# Mutating a nanobody against a DUF309 protein

The surface this nanobody covers is a mostly helical face of a DUF309 domain-containing protein from Planctomycetota. Phenylalanines, a valine and an isoleucine form a hydrophobic patch, bordered by histidines and glutamates. To one side, a short loop leads into a helix that presents glycines and a lysine.

Target sequence: MIVERDARRRHPLKIAINWPPCIDRLKRRVQIVTEEFPEQYREGLRLFNDEEFFECHEVLEELWSETVGADRKFLQGLIQAAVALFHFGNENFGGAKKLYLSAHKNLDLFGDEFMGIQLSLFLLDFRQCFQELLDNTEAYPTTVGIRDELVPKIRYVSEGQRS

Starting nanobody: EVQLVESGGGLVQPGGSLTLSCAASGFTFSEAVMAWYRQAPGKKRELVAYITSNDRTKYMKSVKGRFTISRDNAKNSVYLQMNSLRAEDTAVYYCAAMGLNTPRLYWGQGTLVTVSS

The predicted pose of the binder on its target:
Amino acid sequence: MIVERDARRRHPLKIAINWPPCIDRLKRRVQIVTEEFPEQYREGLRLFNDEEFFECHEVLEELWSETVGADRKFLQGLIQAAVALFHFGNENFGGAKKLYLSAHKNLDLFGDEFMGIQLSLFLLDFRQCFQELLDNTEAYPTTVGIRDELVPKIRYVSEGQRS
Amino acid sequence: EVQLVESGGGLVQPGGSLTLSCAASGFTFSEAVMAWYRQAPGKKRELVAYITSNDRTKYMKSVKGRFTISRDNAKNSVYLQMNSLRAEDTAVYYCAAMGLNTPRLYWGQGTLVTVSS
Repeated sequence: MIVERDARRRHPLKIAINWPPCIDRLKRRVQIVTEEFPEQYREGLRLFNDEEFFECHEVLEELWSETVGADRKFLQGLIQAAVALFHFGNENFGGAKKLYLSAHKNLDLFGDEFMGIQLSLFLLDFRQCFQELLDNTEAYPTTVGIRDELVPKIRYVSEGQRS
Repeated sequence: EVQLVESGGGLVQPGGSLTLSCAASGFTFSEAVMAWYRQAPGKKRELVAYITSNDRTKYMKSVKGRFTISRDNAKNSVYLQMNSLRAEDTAVYYCAAMGLNTPRLYWGQGTLVTVSS
């Protein structure tokens, strides 16, 4: 696909598009969605995906303090998820369990997509990551630890995928 | 009510050392994550180091190897040993705490560290 929808192209050769949208078009669509949100939100998501969970919570908490309504409750859930993962990674299992449950309580109120992310997919991965800890009935599990391959990533909603 | 009281700031020469202390009250200190932040004039406040309830630590890149965070649960205190100080370490340093059941951070009043010849 040539970048036909780019008005700067001086050669609008309308060759029949028989190639799917190029990477630049998909990347630009994802960028537009993320650019519609505050810098603190975008930075928080990046930190989350870099597994910098303590830093993620501090950036998102700053945004949360300025936010009202449904978005505030959603941010609270994401913050709790980040801190739950932080505790799990540091083997603070009591705190990890409590914040995991609190994060789900808040995030389960929303649909499959919210604030530019694929929320239901995140929650599935988040539960899978915690499943072994949740299944343990011992007060202080000694054989449970966070599994790097199960640490959830937040995936963005692409506007191109809606079409 | 949660209180965090920093002390130990002051003026120090480049290459010098300083120990910051933070006395905590009003929460279960042994279960909290304790942190040091700093804010230089005109800059955003940034995380310097944290220490978990089970003594795991993390440091920002520019201070790793020079600064050491530690805690004494018997004294409800957290410390920051700062060695090989540089001019860029000049900032107000804040003690912070995150409790077990909430991601909310509680903040101290700050203590000024000035590194200058």

Every structure and every effect on binding described here is predicted by computation, not measured. Residues are numbered sequentially along each chain, without an antibody numbering scheme. Each candidate adds a script-chosen mutation to the parent, the best binder design up to that point, and is compared with it.

## 1. p.Tyr50Met

Tyr50, in the binder's CDR2, lies against target Phe54 and Phe86. The calculation strongly disfavors methionine here, and the starting design remains the parent. No reliable pose emerges, so there are no new contacts to interpret. Methionine is hydrophobic, but a thin, flexible chain probably cannot replace a broad ring against these phenylalanines.

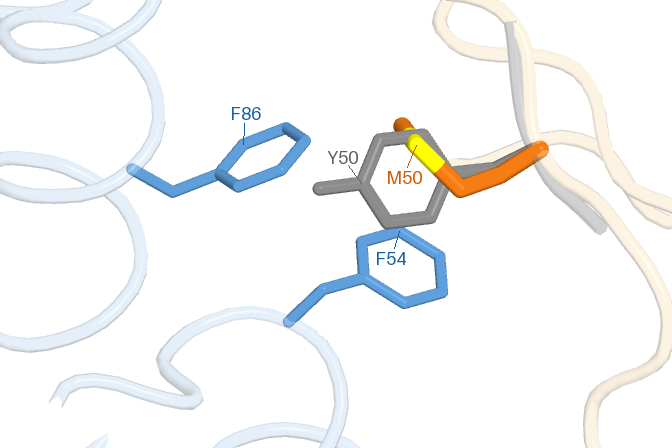
Binder p.Tyr50Met overlaid on the parent's pose, with the old side chain gray, the new one orange, and target Phe54 and Phe86 blue. Dashes in these pictures mark polar contacts in a single prediction; some don't hold up in repeat predictions, and the text doesn't count them.

## 2. p.Leu100Gln

In CDR3, Leu100 rests on target Gly95. Glutamine is favored by the calculation, and this candidate becomes the parent. Gln100 still lies against Gly95 and adds a backbone hydrogen bond to target His87, while binder Arg56 loses its packing on target Glu91 but keeps the salt bridge. A polar amide may suit this edge of the site better than leucine does; the new hydrogen bond need not be the cause.

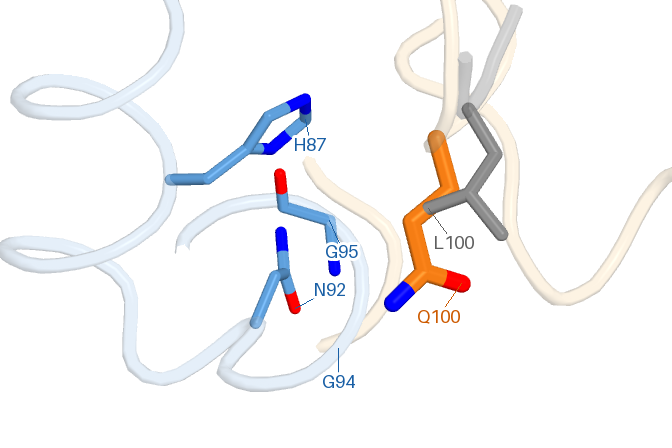
Binder p.Leu100Gln beside target His87, Asn92, Gly94 and Gly95.

## 3. p.Arg104Thr

Arg104 of CDR3 only grazes target Glu61. The calculation has no real preference between arginine and threonine, so the parent stays. Thr104 is just as marginal a neighbor of Glu61. Despite their opposite charges, the arginine and glutamate seem too loosely engaged for the pairing to matter.

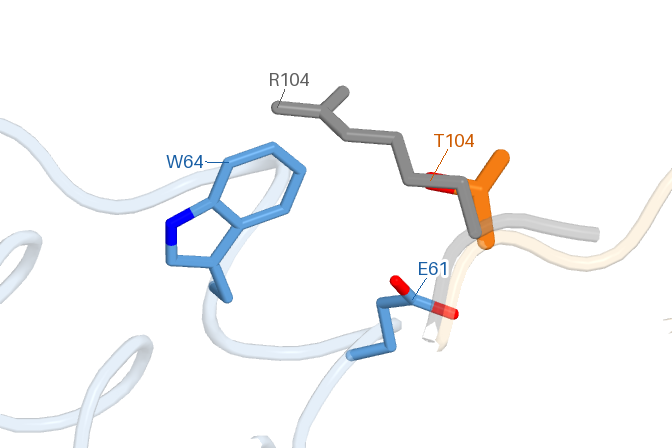
Binder p.Arg104Thr with target Glu61 and Trp64.

## 4. p.Gly99Ser

Gly99, also in CDR3, makes glancing contact with target His87. Serine is neither favored nor disfavored and is not kept. It brushes His87 in the same way, while the backbone hydrogen bond from binder Gln100 to that histidine disappears. Losing the bond at no evident cost suggests that it is not the main benefit of Gln100.

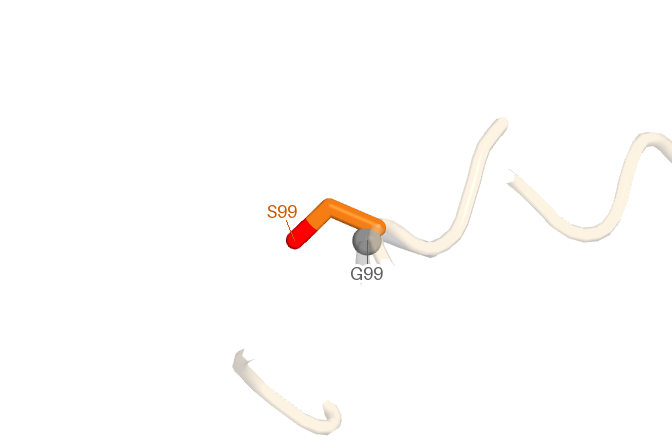
Binder p.Gly99Ser, with no target residue near enough to draw.

## 5. p.Met98Leu

From CDR3, Met98 reaches across target Phe54, His57, Val83 and Phe86. Leucine is disfavored by the calculation, and methionine stays.

Leu98 holds on to Phe54 and His57 but no longer reaches Val83 or Phe86. Binder Ala35 and Tyr37 gain packing on target Phe54, whereas binder Pro103 loses target Val83 and Gln100 loses its bond to target His87. The shorter, branched side chain probably fills this space less completely, even though it is also hydrophobic.

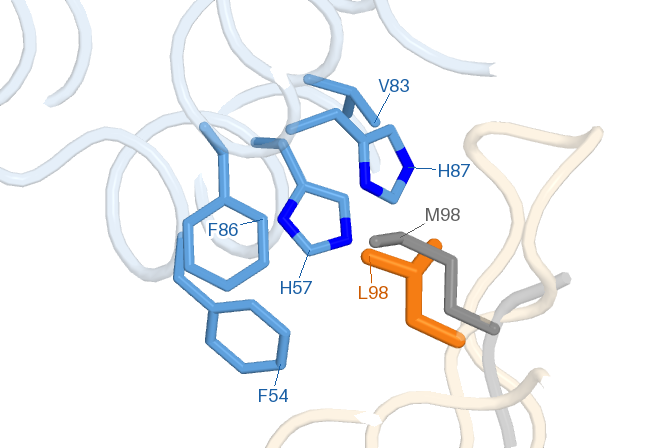
Binder p.Met98Leu among target Phe54, His57, Val83, Phe86 and His87.

## 6. p.Gln100Asn

The parent's Gln100 sits against target Gly95 and hydrogen-bonds through its backbone to target His87. Shortening it to asparagine leaves the calculation indifferent, and glutamine is retained. Asn100 only skims target His87, Asn92, Gly95 and Leu99. Since the amides perform alike with different contacts, polarity is a more plausible explanation for the gain over leucine than any particular interaction.

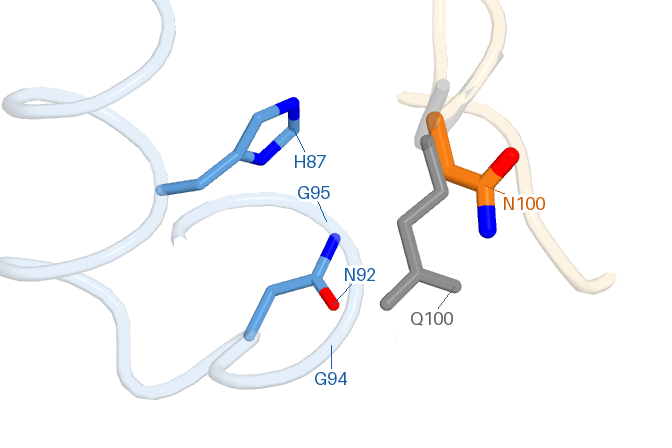
Binder p.Gln100Asn beside target His87, Asn92, Gly94 and Gly95.

## 7. p.Pro103Ser

Pro103 in CDR3 nestles against target Ile79 and Val83, with a backbone hydrogen bond to target His57. Serine comes out about level in the calculation and is not adopted.

Ser103 keeps the hydrogen bond and Val83 but gives up Ile79. The pose shifts, bringing binder Ala35 and Tyr37 onto target Phe54 and binder Arg45 into a salt bridge with target Glu58. These gains may offset the loss of the ring.

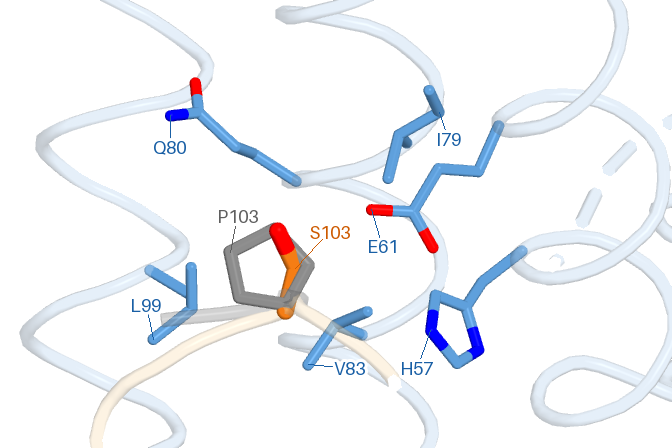
Binder p.Pro103Ser with target His57, Glu61, Ile79, Gln80, Val83 and Leu99.

## 8. p.Arg56Tyr

Arg56 of CDR2 hydrogen-bonds to the backbone of target Gly89, lies along Asn90 and forms a salt bridge with Glu91. The calculation disfavors tyrosine, leaving the parent in place.

Tyr56 merely brushes Asn90, and binder Lys58 also loses its salt bridge to target Glu55. Arginine probably fits because its long, positively charged side chain can serve both a backbone carbonyl at the helix end and the nearby carboxylate, which a neutral ring does poorly.

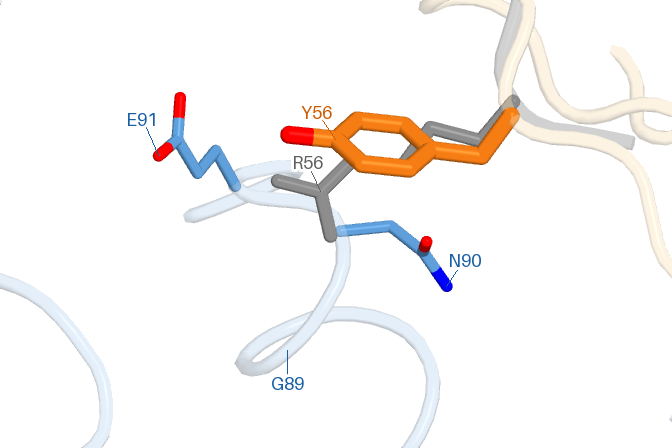
Binder p.Arg56Tyr next to target Gly89, Asn90 and Glu91.

## 9. p.Gly99Leu

Binder Gly99, at the fringe of target His87, now receives a bulky hydrophobic side chain. The calculation leans neither way, and glycine stays. The new leucine finds no consistent partner on the target. Together with the serine result, this suggests that a side chain here has little access to the interface.

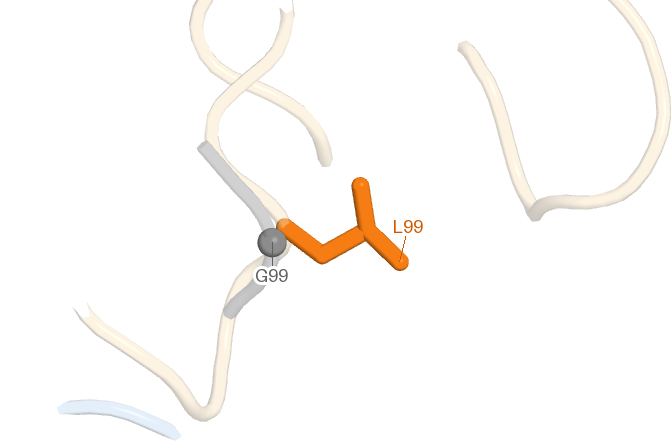
Binder p.Gly99Leu, with no target residue within drawing range.

## 10. p.Pro103Phe

This candidate returns to binder Pro103, with its packing on target Ile79 and Val83 and its backbone bond to His57. Phenylalanine is no more favored than proline, and no less, so the parent is unchanged.

In a shifted pose, Phe103 preserves those contacts and extends to target Glu61, Trp64, Gln76 and Gln80, while binder Arg104 gains a salt bridge to Glu61. The contacts do not explain why this larger footprint brings no predicted benefit. Proline, serine and phenylalanine all share the His57 bond and the Val83 contact, which may be sufficient here.

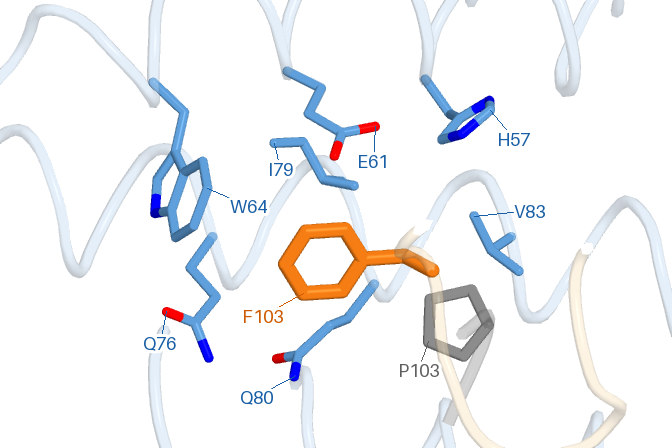
Binder p.Pro103Phe among target His57, Glu61, Trp64, Gln76, Ile79, Gln80 and Val83.

## 11. p.Tyr50Asp

Aspartate replaces binder Tyr50, the CDR2 ring that meets target Phe54 and Phe86. This mutation is heavily disfavored by the calculation and is dropped. The nanobody cannot be placed on the target with confidence. A short, charged group is a poor partner for phenylalanines, but because neutral methionine also fares badly, loss of the aromatic ring is the likelier common cause.

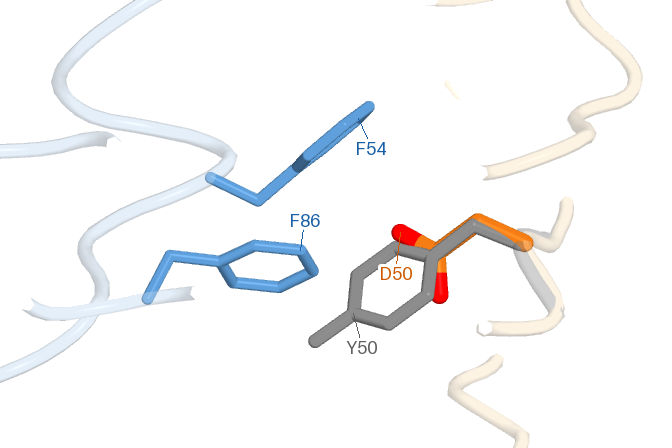
Binder p.Tyr50Asp superimposed on the parent's pose, with target Phe54 and Phe86.

## 12. p.Ser53Pro

Ser53 sits in CDR2 without any persistent contact with the target. Proline makes essentially no difference to the calculation and is not carried forward. Pro53 just reaches target Asn92. Meanwhile, binder Gln100 loses its bond to target His87, and binder Asn101 and Leu105 stop packing against target Lys98 and His57, respectively. The contacts leave it unclear why these losses cost nothing.

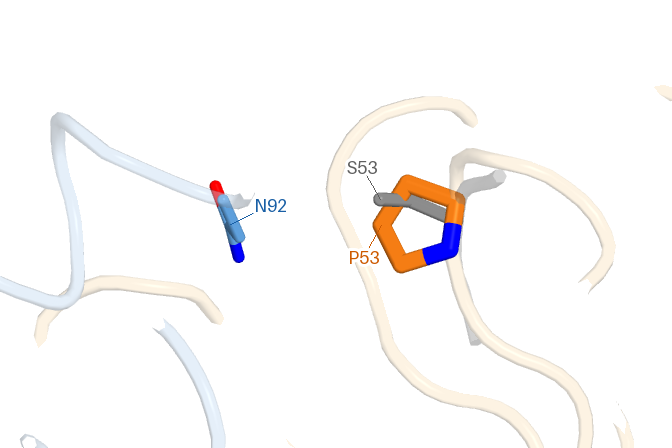
Binder p.Ser53Pro near target Asn92.

## 13. p.Met98Pro

Binder Met98, which spans target Phe54, His57, Val83 and Phe86, is changed to proline. The calculation disfavors this by a wide margin, and the parent stands. There is no trustworthy pose to inspect. Proline has even less reach than leucine and also constrains the backbone, so it may both leave the hydrophobic patch uncovered and distort the base of CDR3.

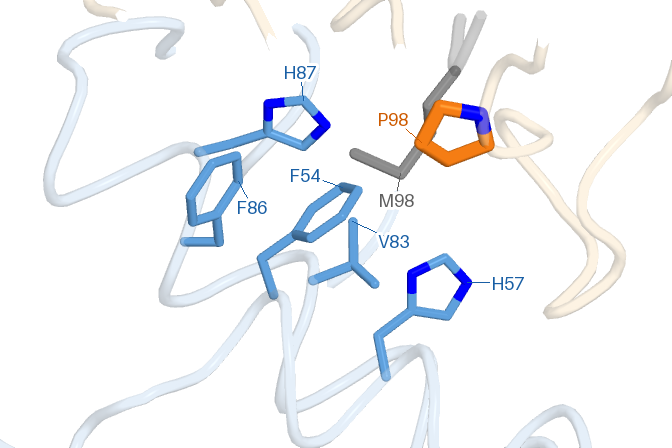
Binder p.Met98Pro with target Phe54, His57, Val83, Phe86 and His87.

## 14. p.Asn101Tyr

In the parent, Asn101 of CDR3 leans on target Lys98. Tyrosine is strongly favored by the calculation, and this candidate, which also carries Gln100, becomes the parent.

Tyr101 covers target Gly95 as well as Lys98. Elsewhere, binder Ala35 settles onto target Phe54, and binder Arg56 recovers its packing against target Glu91. Glycine leaves a helix surface open, and the lysine stem is nonpolar, so together they probably offer a shelf that a flat ring fills better than a small amide.

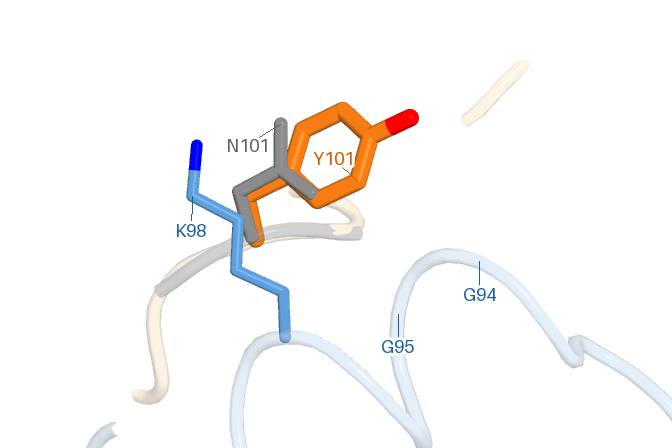
Binder p.Asn101Tyr beside target Gly94, Gly95 and Lys98.

## 15. p.Arg104Thr

With Tyr101 in place, binder Arg104 still has only fleeting contact with target Glu61. Threonine is again neither favored nor disfavored, and arginine stays. Thr104 likewise barely reaches Glu61. The same result in two backgrounds strengthens the inference that this side chain contributes little.

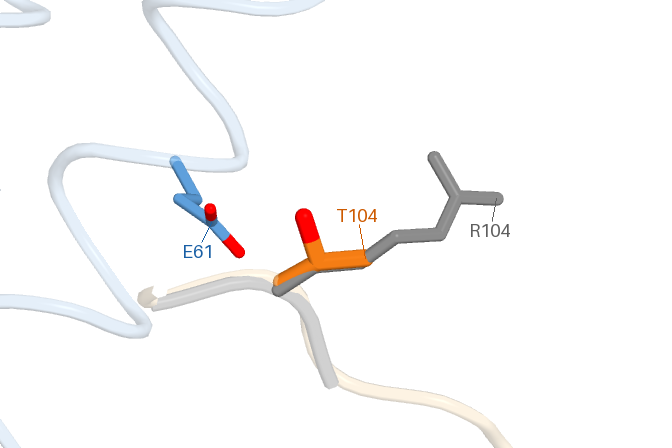
Binder p.Arg104Thr near target Glu61.

## 16. p.Glu31Asp

Glu31 in CDR1 has no regular partner on the target. The calculation treats aspartate as roughly equivalent, and the parent is retained. Asp31 makes no lasting contact either. Shortening a side chain outside the interface while keeping its charge presumably changes little that the target encounters.

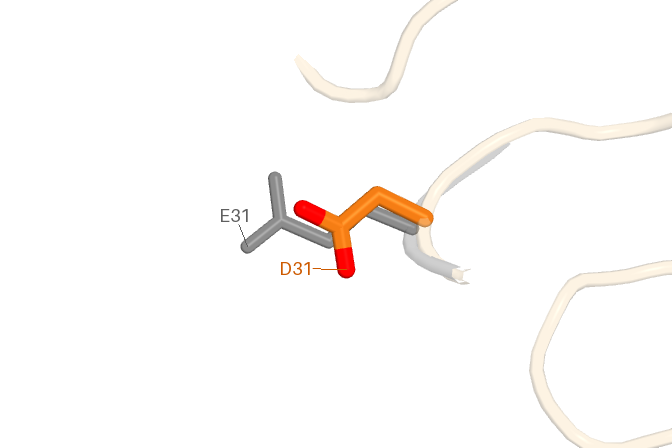
Binder p.Glu31Asp, with no target residue close enough to show.

## The final design and what the target wants

The best design is candidate 14, which carries p.Leu100Gln + p.Asn101Tyr. The calculation strongly favors it over the starting nanobody, although confidence in its predicted interface is only moderate.

Final nanobody: EVQLVESGGGLVQPGGSLTLSCAASGFTFSEAVMAWYRQAPGKKRELVAYITSNDRTKYMKSVKGRFTISRDNAKNSVYLQMNSLRAEDTAVYYCAAMGQYTPRLYWGQGTLVTVSS

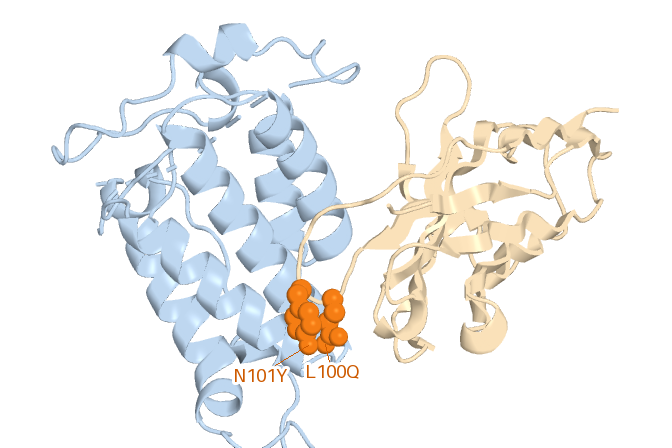
The whole final complex, with the target pale blue, the binder pale orange, and the side chains from p.Leu100Gln + p.Asn101Tyr as orange spheres.

The predictions favor a binder that covers target Phe54 and Phe86 with side chains of the appropriate shape: an aromatic ring at binder position 50 and the long, flexible methionine at 98. Binder Val33, Ala35, Tyr37 and Leu47 complete that packing in the model, though none is tested by mutation. At the acidic rim, the predictions favor arginine at binder 56, facing target Gly89 and Glu91. The untested binder Lys58 pairs similarly with target Glu52 and Glu55.

The predicted gains lie where CDR3 meets the helix bearing target Gly95 and Lys98, with a polar amide at binder 100 and, above all, tyrosine at 101. Binder position 103 accepts quite different side chains, all retaining the backbone bond to target His57, while the mutations tried at 31, 53, 99 and 104 offer no advantage.

The predictions argue against exchanging the binder's Tyr50 ring for a flexible or charged side chain, shortening or constraining Met98, and replacing Arg56 with a neutral aromatic residue.